The target was an EthD domain-containing protein from Comamonadaceae.

Target sequence: MLHSHLPTDVLLLRMRVAPDALNSLRKCLEGLPDLRDLGASPGRCAWLKETGTAYVYLDLPERIALPVLAPESVAGLSAMGVGVELSRLALMQTLDGASHGQHPAVHYAVEMTPQAGWEAELQHWYAREHLPGLAGVPGCVRAQRFLNYDTGPSSLACYDLVDAQAMGSPPWLAVRNTAWSSRVRPRFTATVRTMFSLVD

Starting nanobody, numbered sequentially along the chain: QVQLQESGGGLVQAGGSLRLSCKASGILSRFSIVTWYRQAPGKERELVALIASGGIAETVDSVKGRFTISRDNVQNTVYLEMNNLKPEDTAVYYCNALGLNSPEEYWGQGTQVTVSS

Structure prediction before any mutation:
């Protein structure tokens, strides 16, 4: 894989943010000249109260090839939070969920790197069975999967949910418990599962 | 409607090479994943290789080092380059594409690869 310029749909901003900074975060990011020059605008903002962790998805107007972007090279970005990381994401799949049109309150993210030799099976399983299956669960508003080129696990699957009860519901578990899922999920490494609140 | 057309199959002696093509009638970037499967007589269809949105290309262990998958977004074609072919590679090879933004799925009609001893 070439590291110089890679096809990018989203820049994922990961950092810790205090509660009192959340209300102004979107406006502050919109004011950064380097992000504005890229056409990068804050879309989803997800926040975990227990740790202060924020994921901000900076949407690009179209897929473009980008070099590695260190947070320090984007003027003003390091001041937005603590431990600021910026990652290039390629959109692998996006599906409207069974509850499309409803207001999501929760962003559930599953990040992982497949065990060596399981990369093809992981991509195949997510695309053909798992993401569509979870999108079809009542309470799921949207399901997306990204490839992460930079810091952190290489796969990010995420689900915008009406509320947290969709995760772990009987239909959700039925999707997780298929024979194919039972073969693939043990091959997850570096797994991080986070249930965020979505921030307006 | 997208159509997938495979080509490049044929008869080859063991140790030989073939390049399969999967030409899409639409833009490849609309797909999450394009996959080569194969099916030998009396066997279940099995995964061989895939190329995903973002350029990730993967092959299964049994063909790793011998087969390479690639794509040409200008020609809307996905290739499977098969080197050092063995009789056990004999099968009908199928191209499959799954949608990026919807659960649409397309199959080609298949191309025969026959590897003789």
């Amino acid at each position: 894989m070439l590291h110089s310029h890679l096809p990018t749909d989203v820049l994922l901003l990961r950092m810790r943010v205090a509660p009192d900074a959340l209300n102004s975060l979107r406006k502050c990011l919109e004011g950064l000249p380097d992000l504005r020059d890229l056409g990068a605008s804050p879309g989803r903002c997800a926040w975990l109260k227990e740790t202060g962790t924020a994921y901000v998805y900076l949407d690009l107007p179209e897929r473009i090839a980008l070099p590695v972007l260190a947070p320090e090279s984007v003027a003003g970005l390091s001041a937005m939070g603590v431990g600021v990381e910026l990652s290039r994401l390629a959109l692998m799949q996006t599906l409207d969920g069974a509850s499309h049109g409803q207001h999501p309150a929760v962003h559930y993210a599953v990040e992982m790197t497949p065990q060596a030799g399981w990369e093809a099976e992981l991509q195949h399983w997510y695309a053909r069975e798992h993401l569509p299956g979870l999108a079809g669960v009542p309470g799921c508003v949207r399901a997306q999967r990204f490839l992460n080129y930079d810091t952190g696990p290489s796969s990010l699957a995420c689900y915008d949910l009406v509320d947290a009860q969709a995760m772990g519901s009987p239909p959700w578990l039925a999707v997780r418990n298929t024979a194919w899922s039972s073969r693939v999920r043990p091959r997850f490494t570096a797994t991080v599962r986070t249930m965020f609140s979505l921030v307006d | 409607q997208v159509q997938l057309q495979e080509s490049g199959g044929g008869l080859v002696q063991a140790g030989g090479s073939l390049r399969l093509s999967c030409k899409a009638s639409g833009i490849l970037s609309r797909f999450s994943i394009v996959t080569w499967y194969r099916q030998a007589p009396g066997k279940e269809r099995e995964l061989v290789a895939l190329i995903a949105s973002g350029g990730i290309a993967e092959t299964v262990d049994s063909v790793k080092g011998r087969f390479t998958i690639s794509r040409d977004n200008v020609q809307n074609t996905v290739y499977l380059e098969m080197n050092n072919l063995k009789p056990e590679d004999t099968a009908v090879y199928y191209c499959n594409a799954l949608g990026l933004n919807s659960p649409e799925e397309y199959w080609g009609q298949g191309t025969q690869v026959t590897v003789s001893s």

All structures and effects on binding were computed, not measured.

## Variant 1: positions 53 and 101

Predicted affinity was lower following the binder mutations Ser53 to Asn in CDR2 and Asn101 to Asp in CDR3. Neither this variant nor the starting design could be placed reliably on the target, so contacts offered no explanation. The starting design was kept.

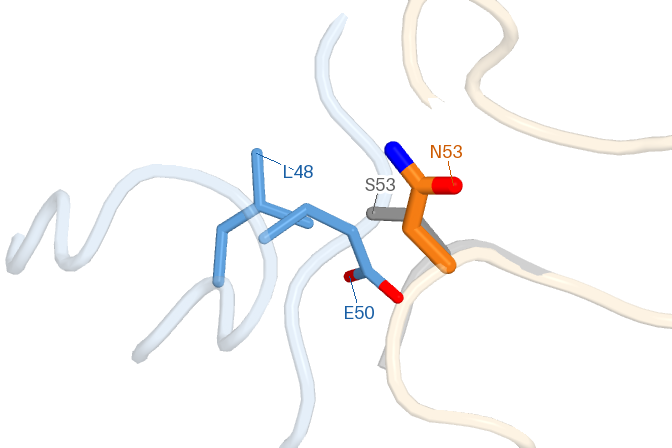
Ser53 to Asn near target Leu48 and Glu50, with the old binder laid onto the new pose (old side chain gray, new orange, target residues blue). In every panel, a dashed line is a polar contact in that particular model; the text counts only contacts that most of the models share.

## Variant 2: position 103

After Pro103 to His in CDR3, the binder showed a predicted gain in affinity over the starting design. A defined binding mode emerged, with His103 against target Pro132. Removing proline may have freed the loop to fit this surface. The mutation was carried forward.

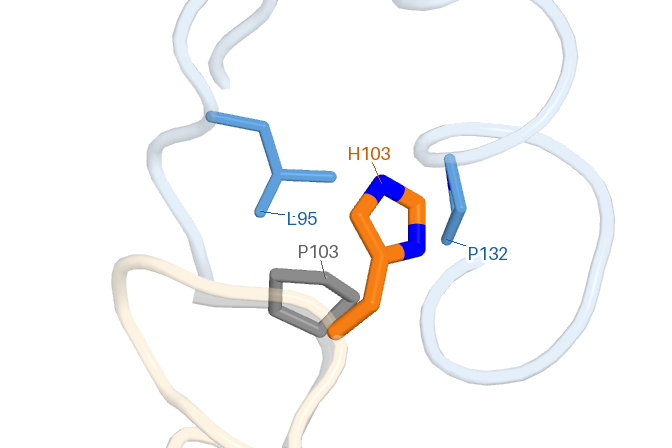
Pro103 to His with target Leu95 and Pro132.

## Variant 3: position 101

With Asn101 to Arg in CDR3, the binder was expected to bind far better. Asn101 had only grazed target Thr94 and Leu95, whereas arginine packed against Thr94, and the backbone of binder Gly99 gained a hydrogen bond to target Gln93. The longer side chain probably helped seat CDR3 along this target strand. Arg101 was retained.

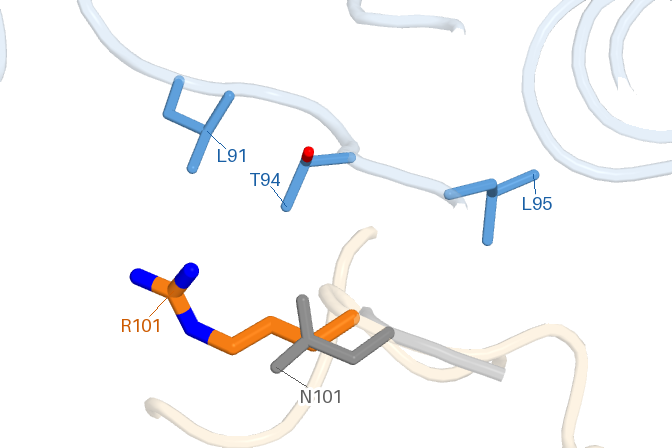
Asn101 to Arg with target Leu91, Thr94 and Leu95.

## Variant 4: position 99

Carrying Gly99 to Met in CDR3, the binder fell far short of the best design so far in the prediction. The Gly99 backbone had hydrogen-bonded to target Gln93, but the variant had no reliable placement and was dropped. The loop may need a backbone shape that glycine adopts more easily than other residues.

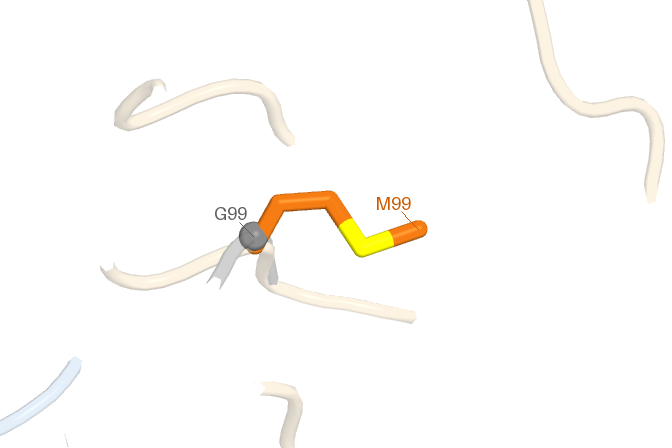
Gly99 to Met, laid onto the earlier pose, with no target residue near enough to draw.

## Variant 5: positions 50 and 54

According to the prediction, Leu50 to Met and Gly54 to Met in CDR2 left the binder about as good at holding the target. Position 50 shifted from target Gln123 and His124 to Ala120 and Gln123. Met54 packed against target Pro7, Ala90, Leu147 and Tyr149, in a region glycine had scarcely reached.

Binder Ala52 and Ile56 gained packing on the target helix, but Ile56 left target Leu147, binder Tyr37 lost its packing on target His124, and binder Ser32 lost its hydrogen bond to target Met92. Gains and losses apparently cancelled, and neither mutation was kept.

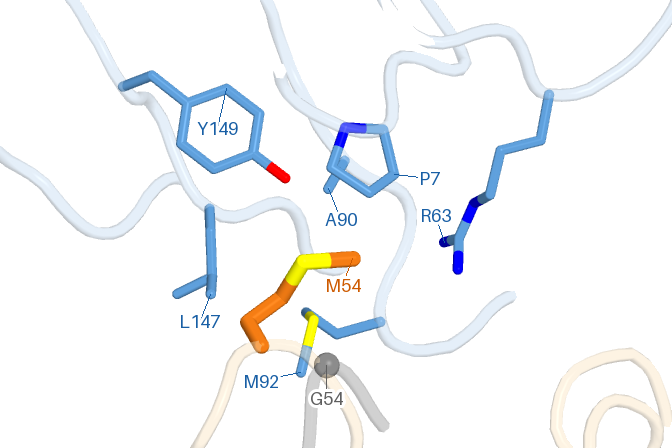
Gly54 to Met with target Pro7, Ala90, Leu147 and Tyr149, the old binder laid onto the new pose.

## Variant 6: positions 98 and 99

Computed affinity following Leu98 to Asn and Gly99 to Glu in CDR3 was far lower. Leu98 had rested on target Ala127 and Arg128, and Gly99 had bonded to target Gln93. The variant lacked a dependable pose and was discarded. Lost hydrophobic packing, the replacement of glycine, or both could have been responsible.

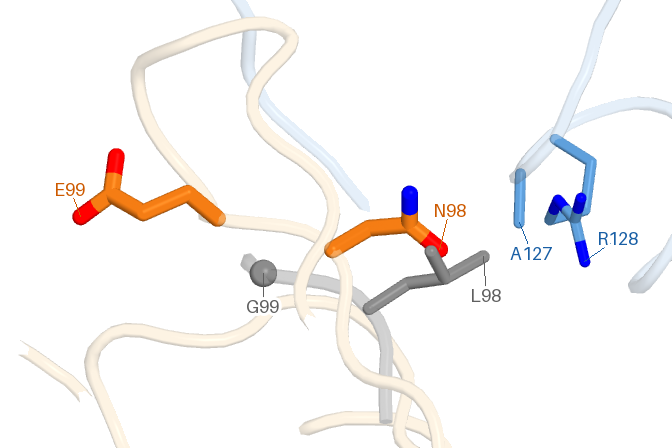
Leu98 to Asn and Gly99 to Glu with target Ala127 and Arg128.

## Variant 7: positions 32 and 98

After Ser32 to Glu in CDR1 and Leu98 to Ile in CDR3, the binder showed a large loss in predicted affinity. Ser32 had bonded to the backbone of target Met92 and packed against Gln93, while Leu98 had lain on the target helix. The variant's placement was uncertain, and it was rejected. Glutamate may have crowded the strand, or isoleucine's branching may have suited the helix poorly.

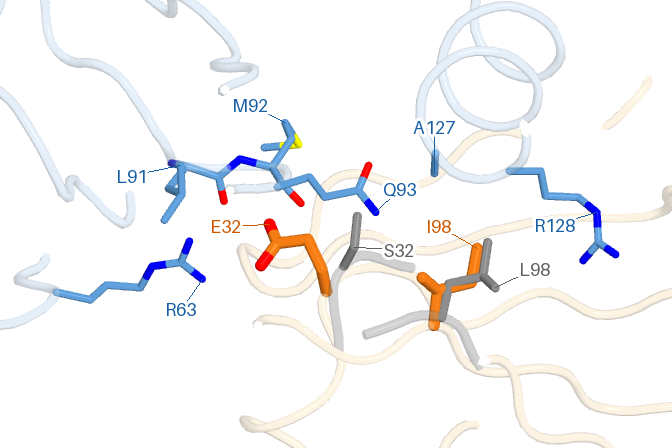
Ser32 to Glu and Leu98 to Ile, laid onto the earlier pose, with target Met92, Gln93, Ala127 and Arg128.

## Variant 8: positions 59 and 96

With Thr59 to Tyr in CDR2 and Asn96 to Trp in CDR3, binding was expected to be far worse. The original residues had lightly touched target Ala120 and Arg128, respectively, and no clear binding mode survived their replacement. One or both aromatic side chains may have lacked room. Neither was kept.

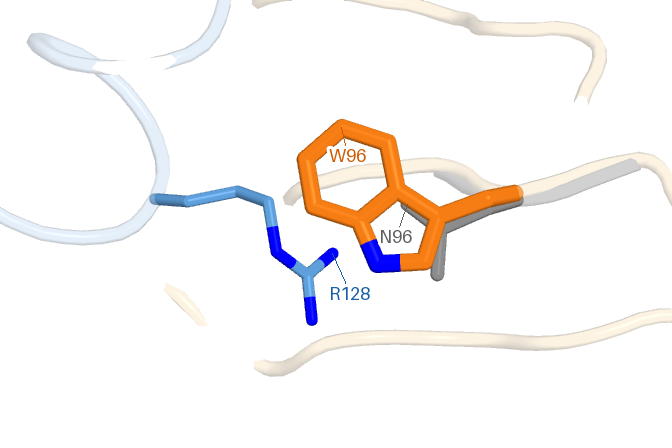
Asn96 to Trp, laid onto the earlier pose, with target Arg128.

## Variant 9: positions 52 and 105

With Ala52 to Ser in CDR2 and Glu105 to Asp in CDR3, the binder was predicted to outperform the best design so far. Ser52 packed against target Met92, which alanine had only brushed. The shorter Asp105 preserved the salt bridge to target Arg128, which also gained a hydrogen bond from binder Asn96. This variant did not separate the two mutations' effects, and both were carried forward.

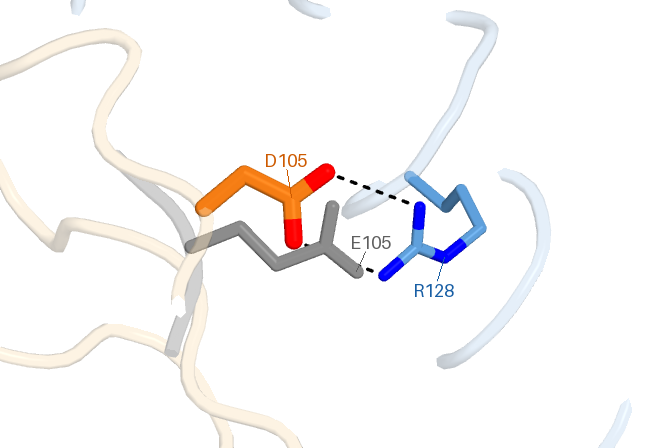
Glu105 to Asp with target Arg128.

## Variant 10: positions 32 and 54

In the prediction, Ser32 to Gly in CDR1 and Gly54 to Ala in CDR2 made the binder better at holding the target. Gly32 gave up serine's hydrogen bond to target Met92 and its packing on Gln93, which binder Ile33 now contacted. Ala54 added light contacts with target Ala90 and Tyr149 to those with Pro7 and Arg63.

Binder His103 left target Pro132 and bonded to the backbone of target Asp96, while binder Tyr37 lost a hydrogen bond to target Arg128. The benefit may have come from this wider resettling. Both mutations were retained.

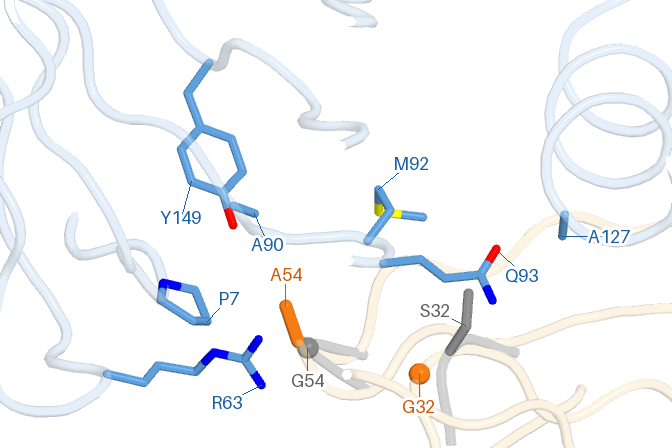
Gly54 to Ala and Ser32 to Gly with target Pro7, Arg63, Ala90, Met92, Gln93 and Tyr149.

## Variant 11: position 56

Modelled affinity following Ile56 to His in CDR2 was essentially unchanged. Isoleucine had packed against target Leu147 and Tyr149, and histidine kept only Leu147, suggesting that the Tyr149 contact was dispensable. Ile56 stayed.

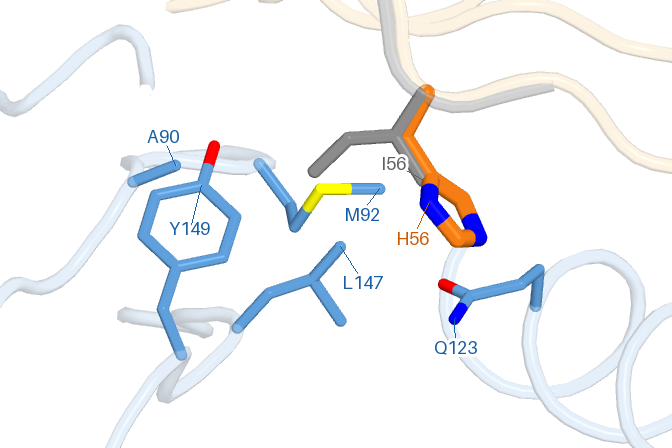
Ile56 to His with target Met92, Leu147 and Tyr149.

## Variant 12: positions 54 and 103

After Ala54 to Asp in CDR2 and His103 to Leu in CDR3, the binder showed a large computed loss in affinity. Asp54 packed more closely than alanine against target Pro7 and Arg63, but sat near the like-charged target Asp9. Leu103 kept contact with target Leu95 and reached Pro132, but lost the hydrogen bond to Asp96. Binder Ile33 also left target Gln93. Charge repulsion and the lost bond were both plausible causes, and the variant was dropped.

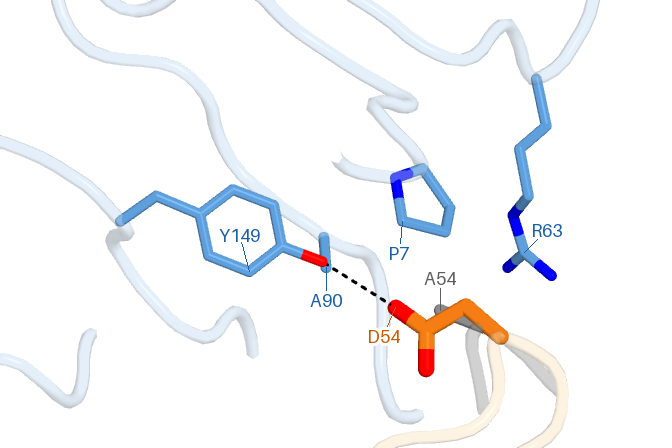
Ala54 to Asp with target Pro7, Arg63, Ala90 and Tyr149.

## Variant 13: positions 52 and 54

With Ser52 to Thr and Ala54 to Ser in CDR2, the binder was expected to bind worse. Thr52 still lay against target Met92, and Ser54, like alanine, made only glancing contacts. However, target Gln93 lost both its packing with binder Ile33 and its bond to binder Gly99, so the added bulk may have shifted neighbouring loops. Neither mutation was kept.

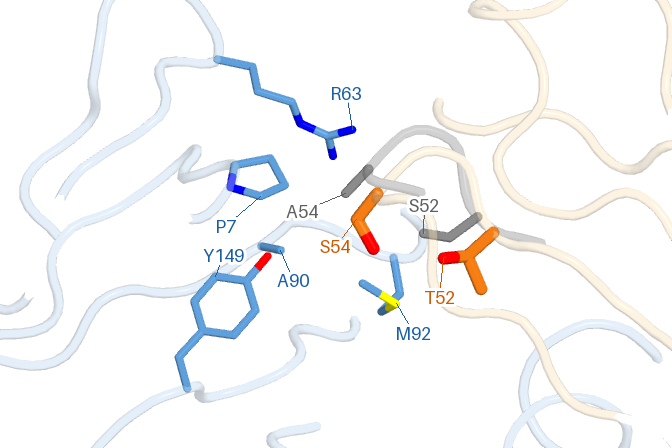
Ala54 to Ser and Ser52 to Thr with target Pro7, Arg63, Ala90, Met92 and Tyr149.

## Variant 14: positions 54 and 96

Carrying Ala54 to Leu in CDR2 and Asn96 to Trp in CDR3, the binder was predicted to perform far below the best design so far. Ala54 had skimmed the target around Pro7, and Asn96 had bonded to target Arg128. The variant could not be placed reliably and was discarded. Trp96, shared with variant 8, was the likelier cause, though it was not tested alone.

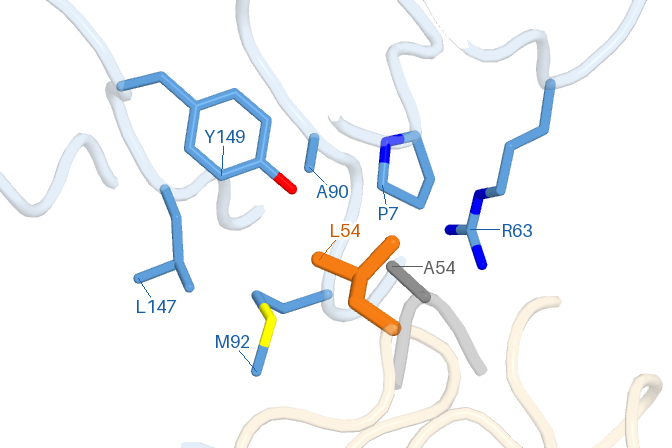
Ala54 to Leu with target Pro7, Arg63, Ala90 and Tyr149.

## Variant 15: position 96

According to the prediction, Asn96 to Glu in CDR3 weakened the binder's hold on the target. Glutamate replaced the hydrogen bond to target Arg128 with packing and a salt bridge, while binder Ile33 lost its packing on target Gln93. These contacts did not clearly explain the decline, although a second acid may have been unfavorable where binder Asp105 already paired with that arginine. Asn96 stayed.

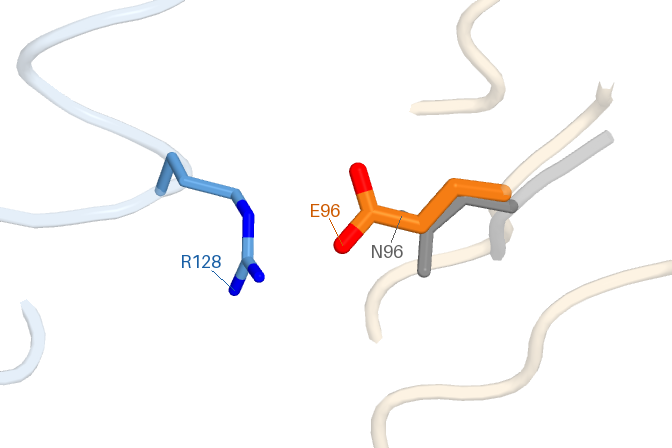
Asn96 to Glu with target Arg128.

## Variant 16: position 105

Predicted affinity following Asp105 to Glu in CDR3 was about the same. The salt bridge to target Arg128 persisted, although binder Asn96 lost its bond to that residue and binder Ile33 left target Gln93. Either acid therefore seemed adequate, hinting that Ser52 mattered more in variant 9. Asp105 was kept.

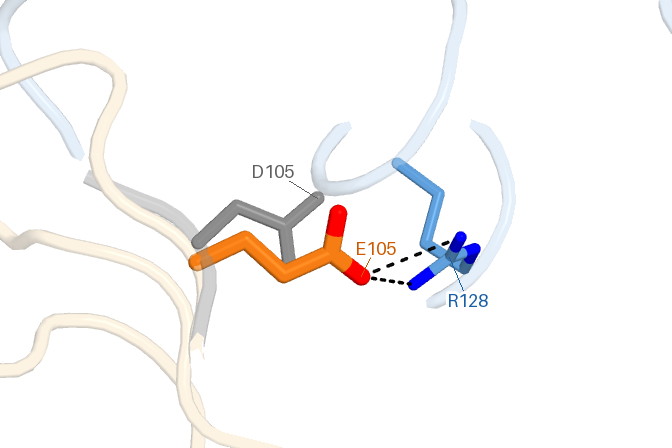
Asp105 to Glu with target Arg128.

## The final design and what the predictions favored

Variant 10 was the best overall, with a confidently modelled interface and far better predicted binding than the start. It carried Ser32 to Gly, Ala52 to Ser, Gly54 to Ala, Asn101 to Arg, Pro103 to His and Glu105 to Asp.

Final sequence: QVQLQESGGGLVQAGGSLRLSCKASGILSRFGIVTWYRQAPGKERELVALISSAGIAETVDSVKGRFTISRDNVQNTVYLEMNNLKPEDTAVYYCNALGLRSHEDYWGQGTQVTVSS

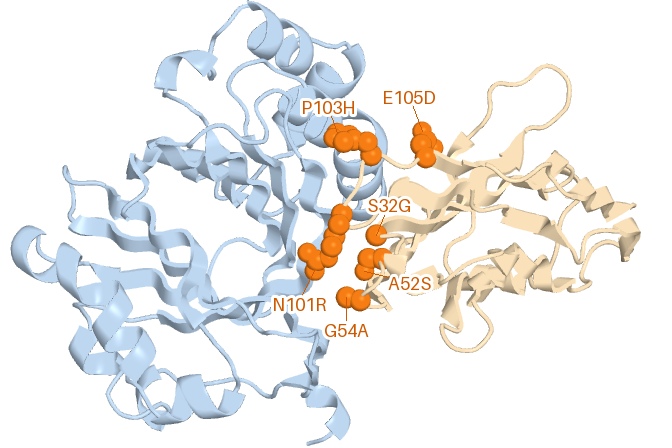
The final complex, with the target pale blue, the binder pale orange and side chains that differ from the start as orange spheres.

The predictions favored a CDR3 lying along the target strand from Leu91 to Asp96. Binder Gly99 and Leu100 supplied backbone hydrogen bonds, the long Arg101 packed against target Thr94, and His103 combined packing with a hydrogen bond. Arg101 and His103 each helped as single mutations.

On the target helix, the favored arrangement surrounded Arg128 with the binder's hydrophobic Leu98, small neutral Asn96 and an acid at 105. Binder Tyr37, Leu47, Leu50 and Glu58 covered the helix face from Glu119 to His124. In CDR2, Ser52 met target Met92, Ser53 bonded to target Arg63, and either isoleucine or histidine at 56 served against target Leu147. Small residues at binder positions 32 and 54 were favored as a pair.

The predictions argued directly against Met99 and Glu96 in the binder and, from paired mutations only, against Trp96, acids at 32 or 54, and replacing Leu98. Extra packing or an added salt bridge did not by itself ensure better predicted binding.